# Designing a nanobody against a polymerase nucleotidyl transferase domain-containing protein

The target sequence, which may be one domain of the full protein, is: MAPAVAERAVELERLCRLHRVQRLDLFGSAATGAYRADESDLDFLVEFKPTDILGARADSYFGLLEALEELFGHPVDLVVESAIDNPYFRESVEESRTPLYAA

The starting binder, a nanobody of 122 residues, is: EVQVVESGGGLVQPGGSLRLSCAASGFTSSDLVLEMGWYRQAPGNQHERVAIIFSNGKKRYPDSVKGRFTISRDNAKNTGYLQMNSLKSEDTAVYYCATLVASPRGGFNRYWGQGTQVTVSS

Here is the predicted structure of the unmutated complex.
Amino acid sequence: MAPAVAERAVELERLCRLHRVQRLDLFGSAATGAYRADESDLDFLVEFKPTDILGARADSYFGLLEALEELFGHPVDLVVESAIDNPYFRESVEESRTPLYAA
Amino acid sequence: EVQVVESGGGLVQPGGSLRLSCAASGFTSSDLVLEMGWYRQAPGNQHERVAIIFSNGKKRYPDSVKGRFTISRDNAKNTGYLQMNSLKSEDTAVYYCATLVASPRGGFNRYWGQGTQVTVSS
Repeated sequence: MAPAVAERAVELERLCRLHRVQRLDLFGSAATGAYRADESDLDFLVEFKPTDILGARADSYFGLLEALEELFGHPVDLVVESAIDNPYFRESVEESRTPLYAA
Repeated sequence: EVQVVESGGGLVQPGGSLRLSCAASGFTSSDLVLEMGWYRQAPGNQHERVAIIFSNGKKRYPDSVKGRFTISRDNAKNTGYLQMNSLKSEDTAVYYCATLVASPRGGFNRYWGQGTQVTVSS
């Protein structure tokens, strides 16, 4: 796991609670330690707590996305786990996913 | 139901340009399109995201296409575009448009088109 991510564990936990995250994982190069800050985005896999309120889903998604970008100071990729439907992509994510937060 | 249809693919020479279109339909007034993205897949490879535009207007590109590809969206037509310039043989792939949608009862869903072939060859 890239040190820049590991250093922020307390802040990540706070953001996950604030934005109603059920689980947050790191994947891709930052999870494997191959991360290059000038060439790669940080890749996060998220599952949000269930809600029937549509506005709350959008607020959680953009709220977390914006907070992660602010925390790390550059763009991030935020992938919603329940929205993955490509089995090859799901397998690739599973190979590198590293837990960051679980509610 | 929600449908996504790509168009604009074709054969082009190295250094050439193409503009892909992504028409999305079938949303209800209660659906929120959170992002629209372009992905590509060459034979034997996994999907690579090559562009994304969020509903707030922010755009993202991987380094492999940054400076060459531009994503845009016409919200009135619910249509996305990918302008691809300075094309290379490495850009040869099937290009897919996908949307991430939040709906009142369905949570988050991603809808994919069937793809459009882009071939960069002399």

The site on this nucleotidyl transferase domain-containing protein includes a helical stretch bearing L54, R57, A58, Y61, F62, L65, E66 and E69. It also takes in strand residues such as D77 and V80, further helical residues from S82 to S96, and an acidic loop around D38 to D41. Both chains are numbered sequentially, not by an antibody scheme.

All structures and binding changes here are computed, and none is confirmed by measurement. Each variant is made from the best design so far, called the parent. The first parent is the starting nanobody, which cannot be placed reliably on the target.

1. The first variant combines N56D in the binder's CDR2 with A102L and P104L in CDR3, positions with no assignable contacts yet. With these swaps, predicted binding holds about steady. The variant also lacks a reliable pose, so there is no structural explanation to offer, and the parent stays.

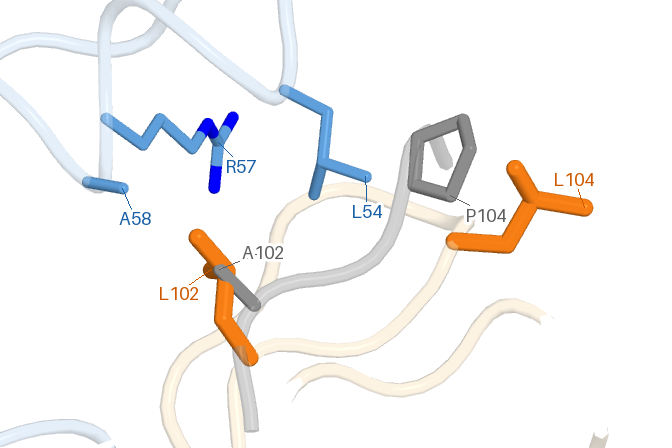
A102L and P104L are shown near target L54, R57 and A58, with old side chains gray, new ones orange and target residues blue. Each close-up shows one of several predicted models, with close polar atoms joined by dashes; the text counts only contacts that most of the models share.

2. F54Y adds a hydroxyl to a CDR2 ring whose contacts are likewise unknown. Under this swap, predicted affinity goes up, and the variant becomes the parent. A pose now emerges in which binder Y54 rests against target F62 and L65. An aromatic ring suits these hydrophobic neighbors, although the contacts do not explain what the hydroxyl adds.

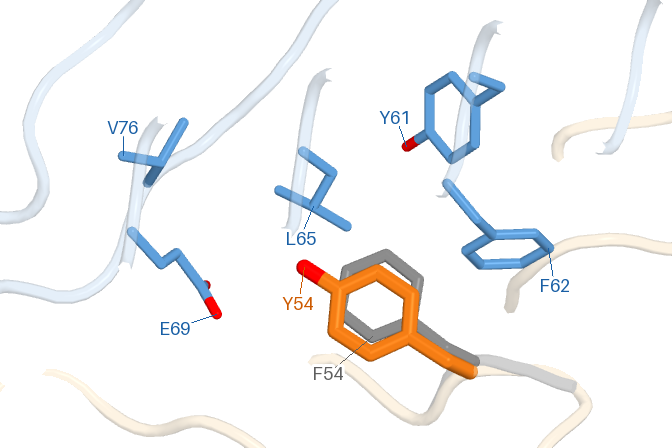
F54Y is shown with target Y61, F62, L65, E69 and V76.

3. E35G, R60E and R110I change one residue in each CDR. In the parent, E35 hydrogen-bonds to target Y61, R60 forms a salt bridge with target E69 and touches target P75, and R110 lies against target A83, sharing a backbone hydrogen bond. This variant is flagged as probably far looser than the parent and is dropped. It has no dependable pose. Placing a negative charge beside target E69 is a plausible cause, but the three effects cannot be separated.

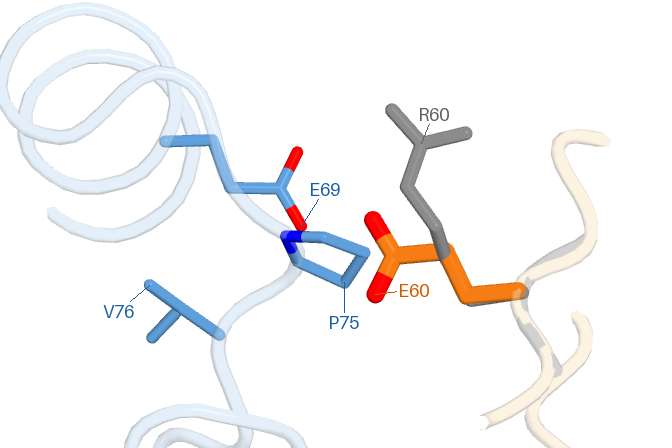
R60E is shown laid onto the parent's pose, with target E69, P75 and V76.

4. E35W, F108Q and N109P come together. Binder E35 bonds to target Y61, F108 nestles among target F48, R57, Y61 and V80, and N109 grazes target A83. The variant's computed affinity appears much lower than that of the parent, which is kept. No clear pose remains. Added bulk at 35, the lost ring at 108 or a proline-constrained loop could each be responsible.

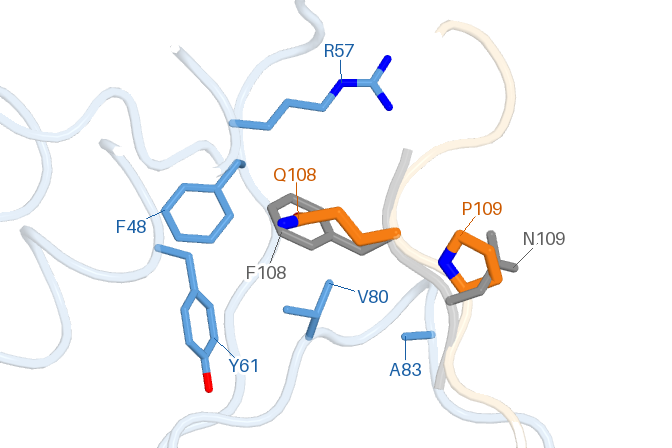
F108Q and N109P are shown with target F48, R57, Y61, V80 and A83.

5. Y54L replaces the binder tyrosine that rests on target F62 and L65. Placed in the parent, it shifts predicted binding unfavorably and is not kept. The pose becomes uncertain, suggesting that hydrophobicity alone cannot substitute for tyrosine's shape and reach.

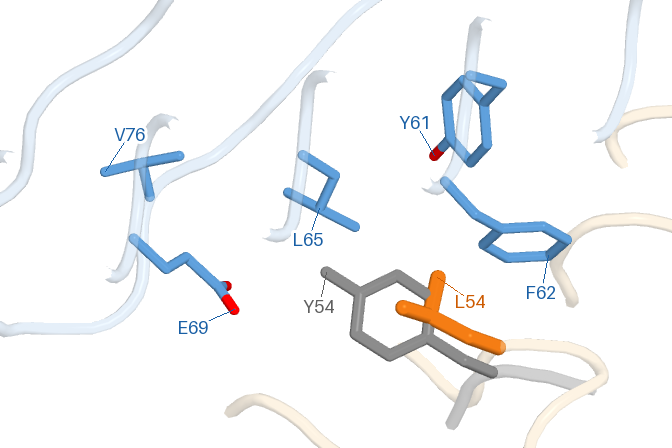
Y54L is shown with target Y61, F62, L65, E69 and V76.

6. A102L, now alone, enlarges a CDR3 alanine that only brushes target L54. With this swap, predicted binding improves, giving a new parent. The leucine contacts target L54, R57 and A58, probably covering nonpolar surface that alanine cannot reach, and binder K58 gains a salt bridge to target E66. Variant 1 shows no such benefit, but it lacks binder Y54 and carries two other swaps.

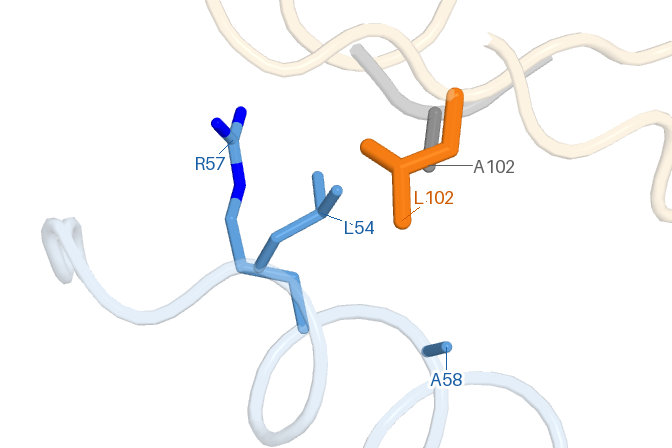
A102L is shown with target L54, R57 and A58.

7. E35G, K58R and R110L alter the binder residues that meet target Y61, E66 and A83, respectively. Under these swaps, predicted affinity goes up sharply, and all three are carried forward. G35 makes no lasting contact, R58 forms salt bridges with both target E66 and E69, and L110 retains the packing and backbone bond with target A83. Framework Y39 also gains a hydrogen bond to target D77 and packing against target D77 and F89. Arginine's broad charged group may suit the paired glutamates, but no single swap can be credited.

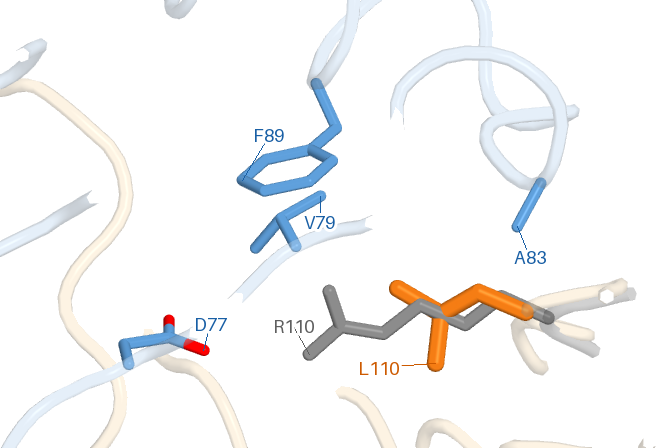
R110L is shown with target D77, V79, A83 and F89.

8. L32Q puts an amide in place of a CDR1 leucine that leans on target L54. The prediction flags it as probably much looser than the parent, and it is discarded. Q32 merely skims target A58, while binder H47 loses its hydrogen bond to target S92 and binder D63 its contact with target D38. Removing one hydrophobic contact may therefore unsettle other parts of the interface.

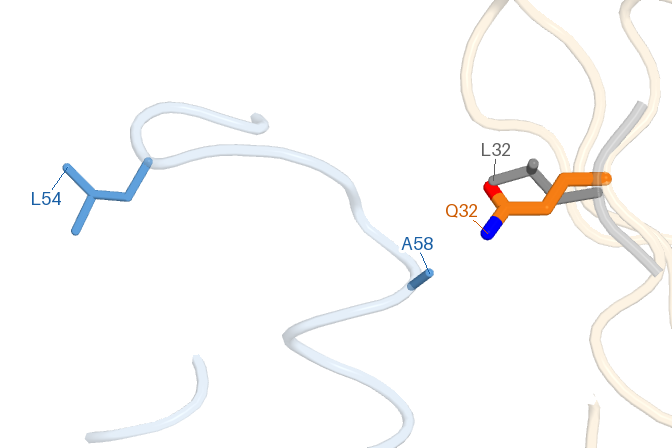
L32Q is shown with target L54 and A58.

9. L32I exchanges the same leucine, beside target L54, for its isomer. The variant's modelled affinity seems about the same as the parent's, so leucine stays. Isoleucine preserves the contact with target L54, suggesting that nonpolar character matters more here than exact branching.

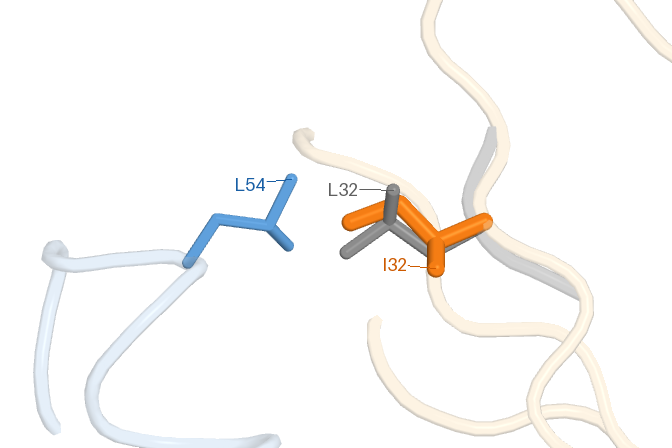
L32I is shown with target L54.

10. Y54I puts a beta-branched side chain where the binder's tyrosine meets target F62 and L65. Introduced into the parent, it shifts predicted binding very unfavorably and is rejected. No trustworthy pose results. Since phenylalanine and leucine also fall short, this position seems to favor the ring and hydroxyl together.

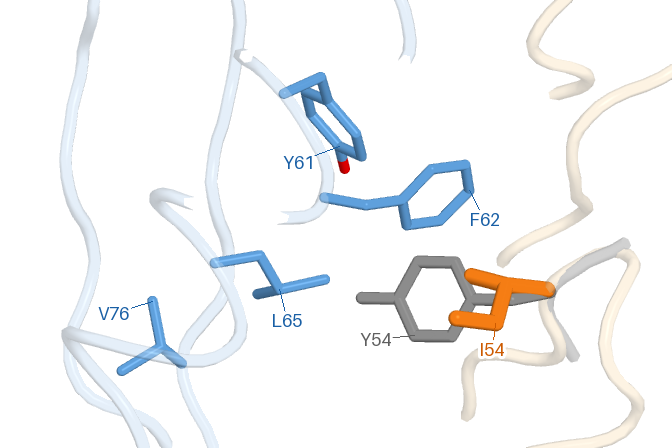
Y54I is shown laid onto the parent's pose, with target Y61, F62, L65 and V76.

11. L34T changes a CDR1 leucine that sits against target F62. With this swap, predicted binding weakens greatly, and the parent stands. The binder can no longer be placed with confidence, perhaps because threonine is too short and polar to cover the target's ring.

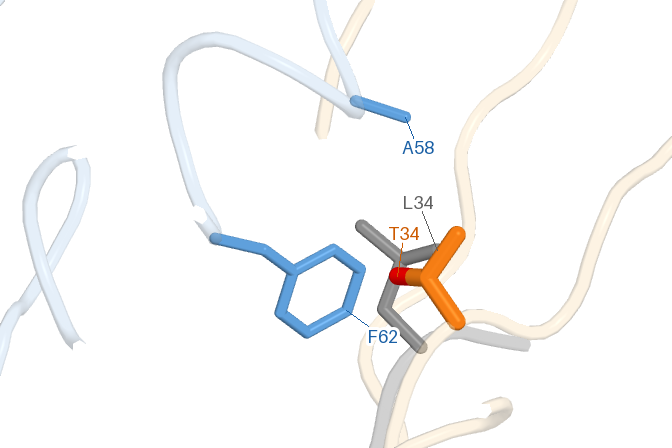
L34T is shown with target A58 and F62.

12. F108R replaces the CDR3 ring lodged among target R57, Y61 and V80. Under this swap, computed affinity goes down steeply, so F108 is retained. The new contacts are unresolved, but a positive charge would plausibly be unwelcome on a largely nonpolar patch beside target R57.

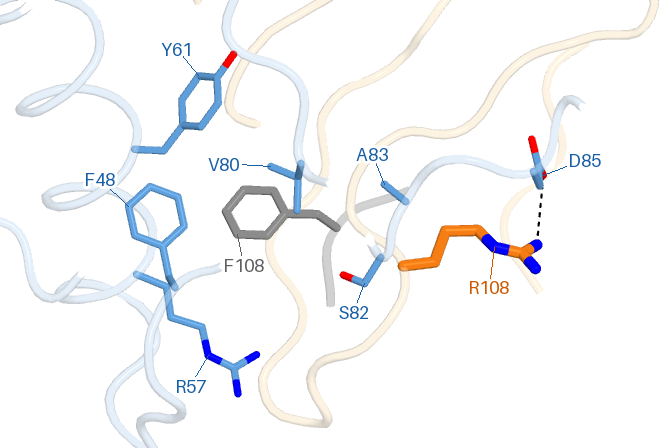
F108R is shown with target F48, R57, Y61, V80, S82, A83 and D85.

13. F108M offers target R57, Y61 and V80 a flexible, nonpolar side chain in place of that ring. The variant is flagged as probably far looser than the parent and is set aside. It too has no settled pose. Methionine is uncharged, so the likelier common explanation is that this patch prefers a flat, rigid ring.

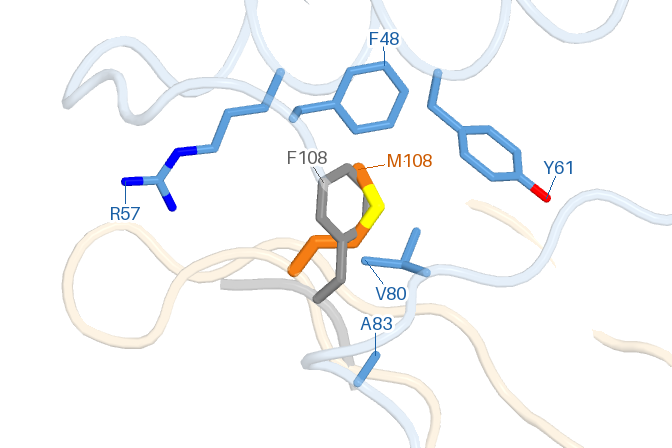
F108M is shown with target F48, R57, Y61, V80 and A83.

14. L34I, F108I and L110I introduce three isoleucines. In the parent, L34 touches target F62, F108 touches target R57, Y61 and V80, and L110 pairs with target A83. Predicted affinity appears far lower than the parent's, and none of the swaps is kept. The pose is indeterminate. Loss of the ring at 108 fits variants 12 and 13, though the new branching elsewhere may contribute.

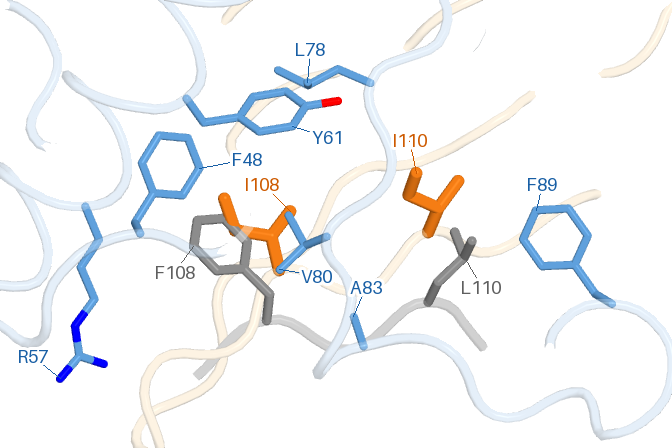
F108I and L110I are shown with target F48, R57, Y61, L78, V80, A83 and F89.

15. L102R changes the CDR3 leucine that covers target L54, R57 and A58. Placed in the parent, it causes a large unfavorable shift in predicted binding and is dropped. No convincing pose is found. Arginine probably sacrifices nonpolar packing while bringing a like charge toward target R57.

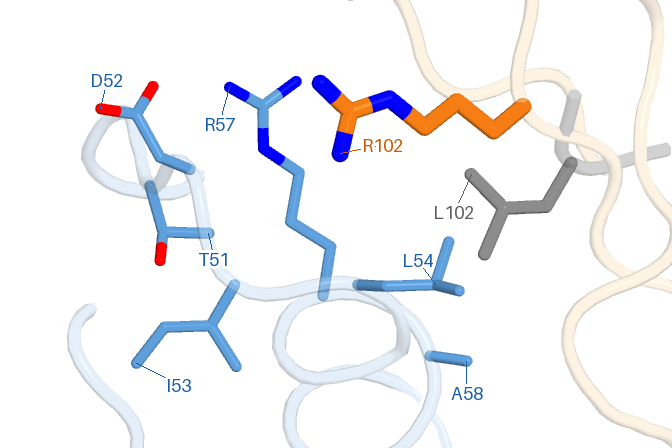
L102R is shown with target T51, D52, I53, L54, R57 and A58.

16. L34W, F108W and Y111H are combined. Binder L34 meets target F62, F108 meets target R57, Y61 and V80, and Y111 lightly touches target D85. With these swaps, expected binding weakens greatly, leaving the parent in place. The variant has no secure placement. Either tryptophan may be too bulky, but neither is tested apart from the other or from the histidine.

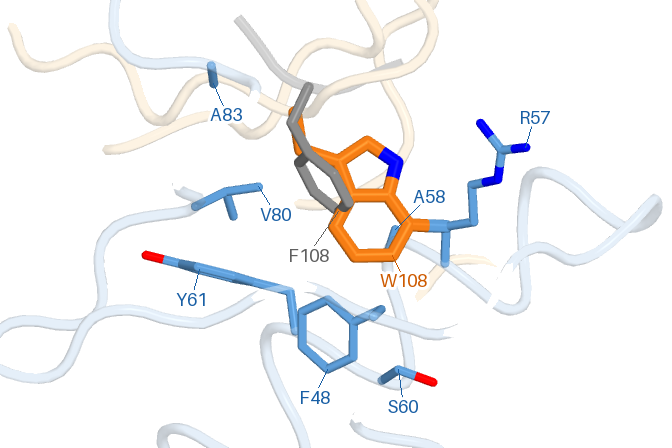
F108W is shown with target F48, R57, A58, S60, Y61, V80 and A83.

17. Y61F removes the hydroxyl from the binder's own Y61, a CDR2 residue in glancing contact with target D41 and P75. Under this swap, predicted affinity holds about steady, and the parent is retained. Phenylalanine makes the same marginal contacts, and binder H47 gains some packing against target S92. The hydroxyl apparently contributes little.

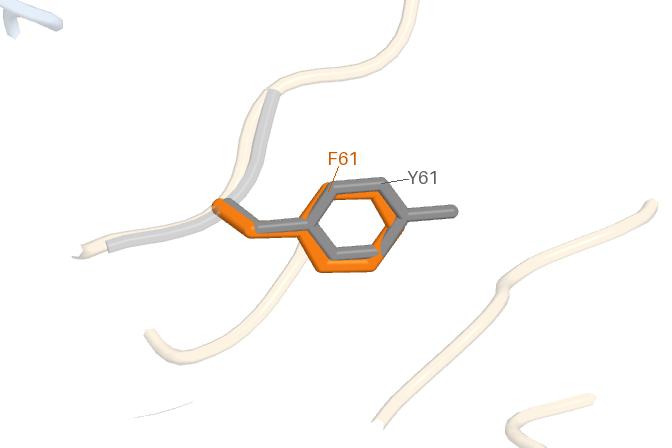
Y61F is shown with no target residue near enough to draw.

The best design overall is variant 7, which carries E35G, F54Y, K58R, A102L and R110L. It is predicted to bind far better than the starting nanobody, and its interface is modelled with moderate confidence.

Its sequence is: EVQVVESGGGLVQPGGSLRLSCAASGFTSSDLVLGMGWYRQAPGNQHERVAIIYSNGRKRYPDSVKGRFTISRDNAKNTGYLQMNSLKSEDTAVYYCATLVLSPRGGFNLYWGQGTQVTVSS

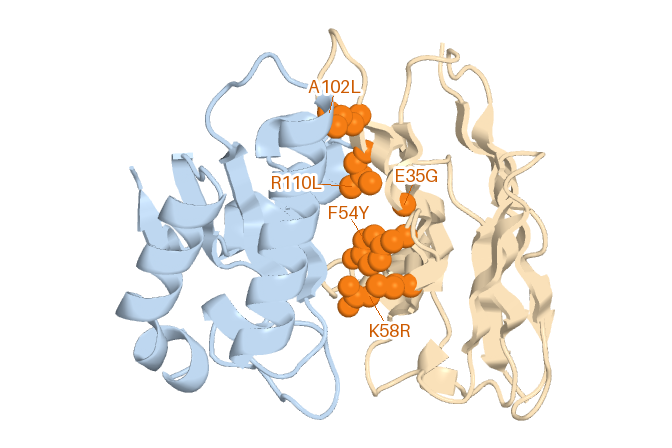
The final complex is shown with the target pale blue, the binder pale orange and side chains that differ from the start as orange spheres.

For this target, the predictions favor a binder that covers the helical face from target L54 to L65 with well-fitted, largely nonpolar side chains. On the binder, that means leucine or isoleucine at 32, leucine at 34 and 102, tyrosine at 54 and phenylalanine at 108. The favored design also sets binder R58 and R60 against the acidic pair of target E66 and E69, has glycine at 35, and bonds the backbone of L110 to target A83, although these positions are changed only in combinations.

The modelled interface extends into the framework, which no swap tests. Binder Y39 and R49 engage target D77, binder H47 and W112 lie against target F89, and binder S64 bonds to the backbone of target E39.

The predictions argue against polar replacements at binder 32 and 34, arginine at 102 or 108, and nonaromatic side chains at 54 or 108. Less certainly, they also discourage a negative charge facing target E69 and tryptophan at binder 34, 35 or 108.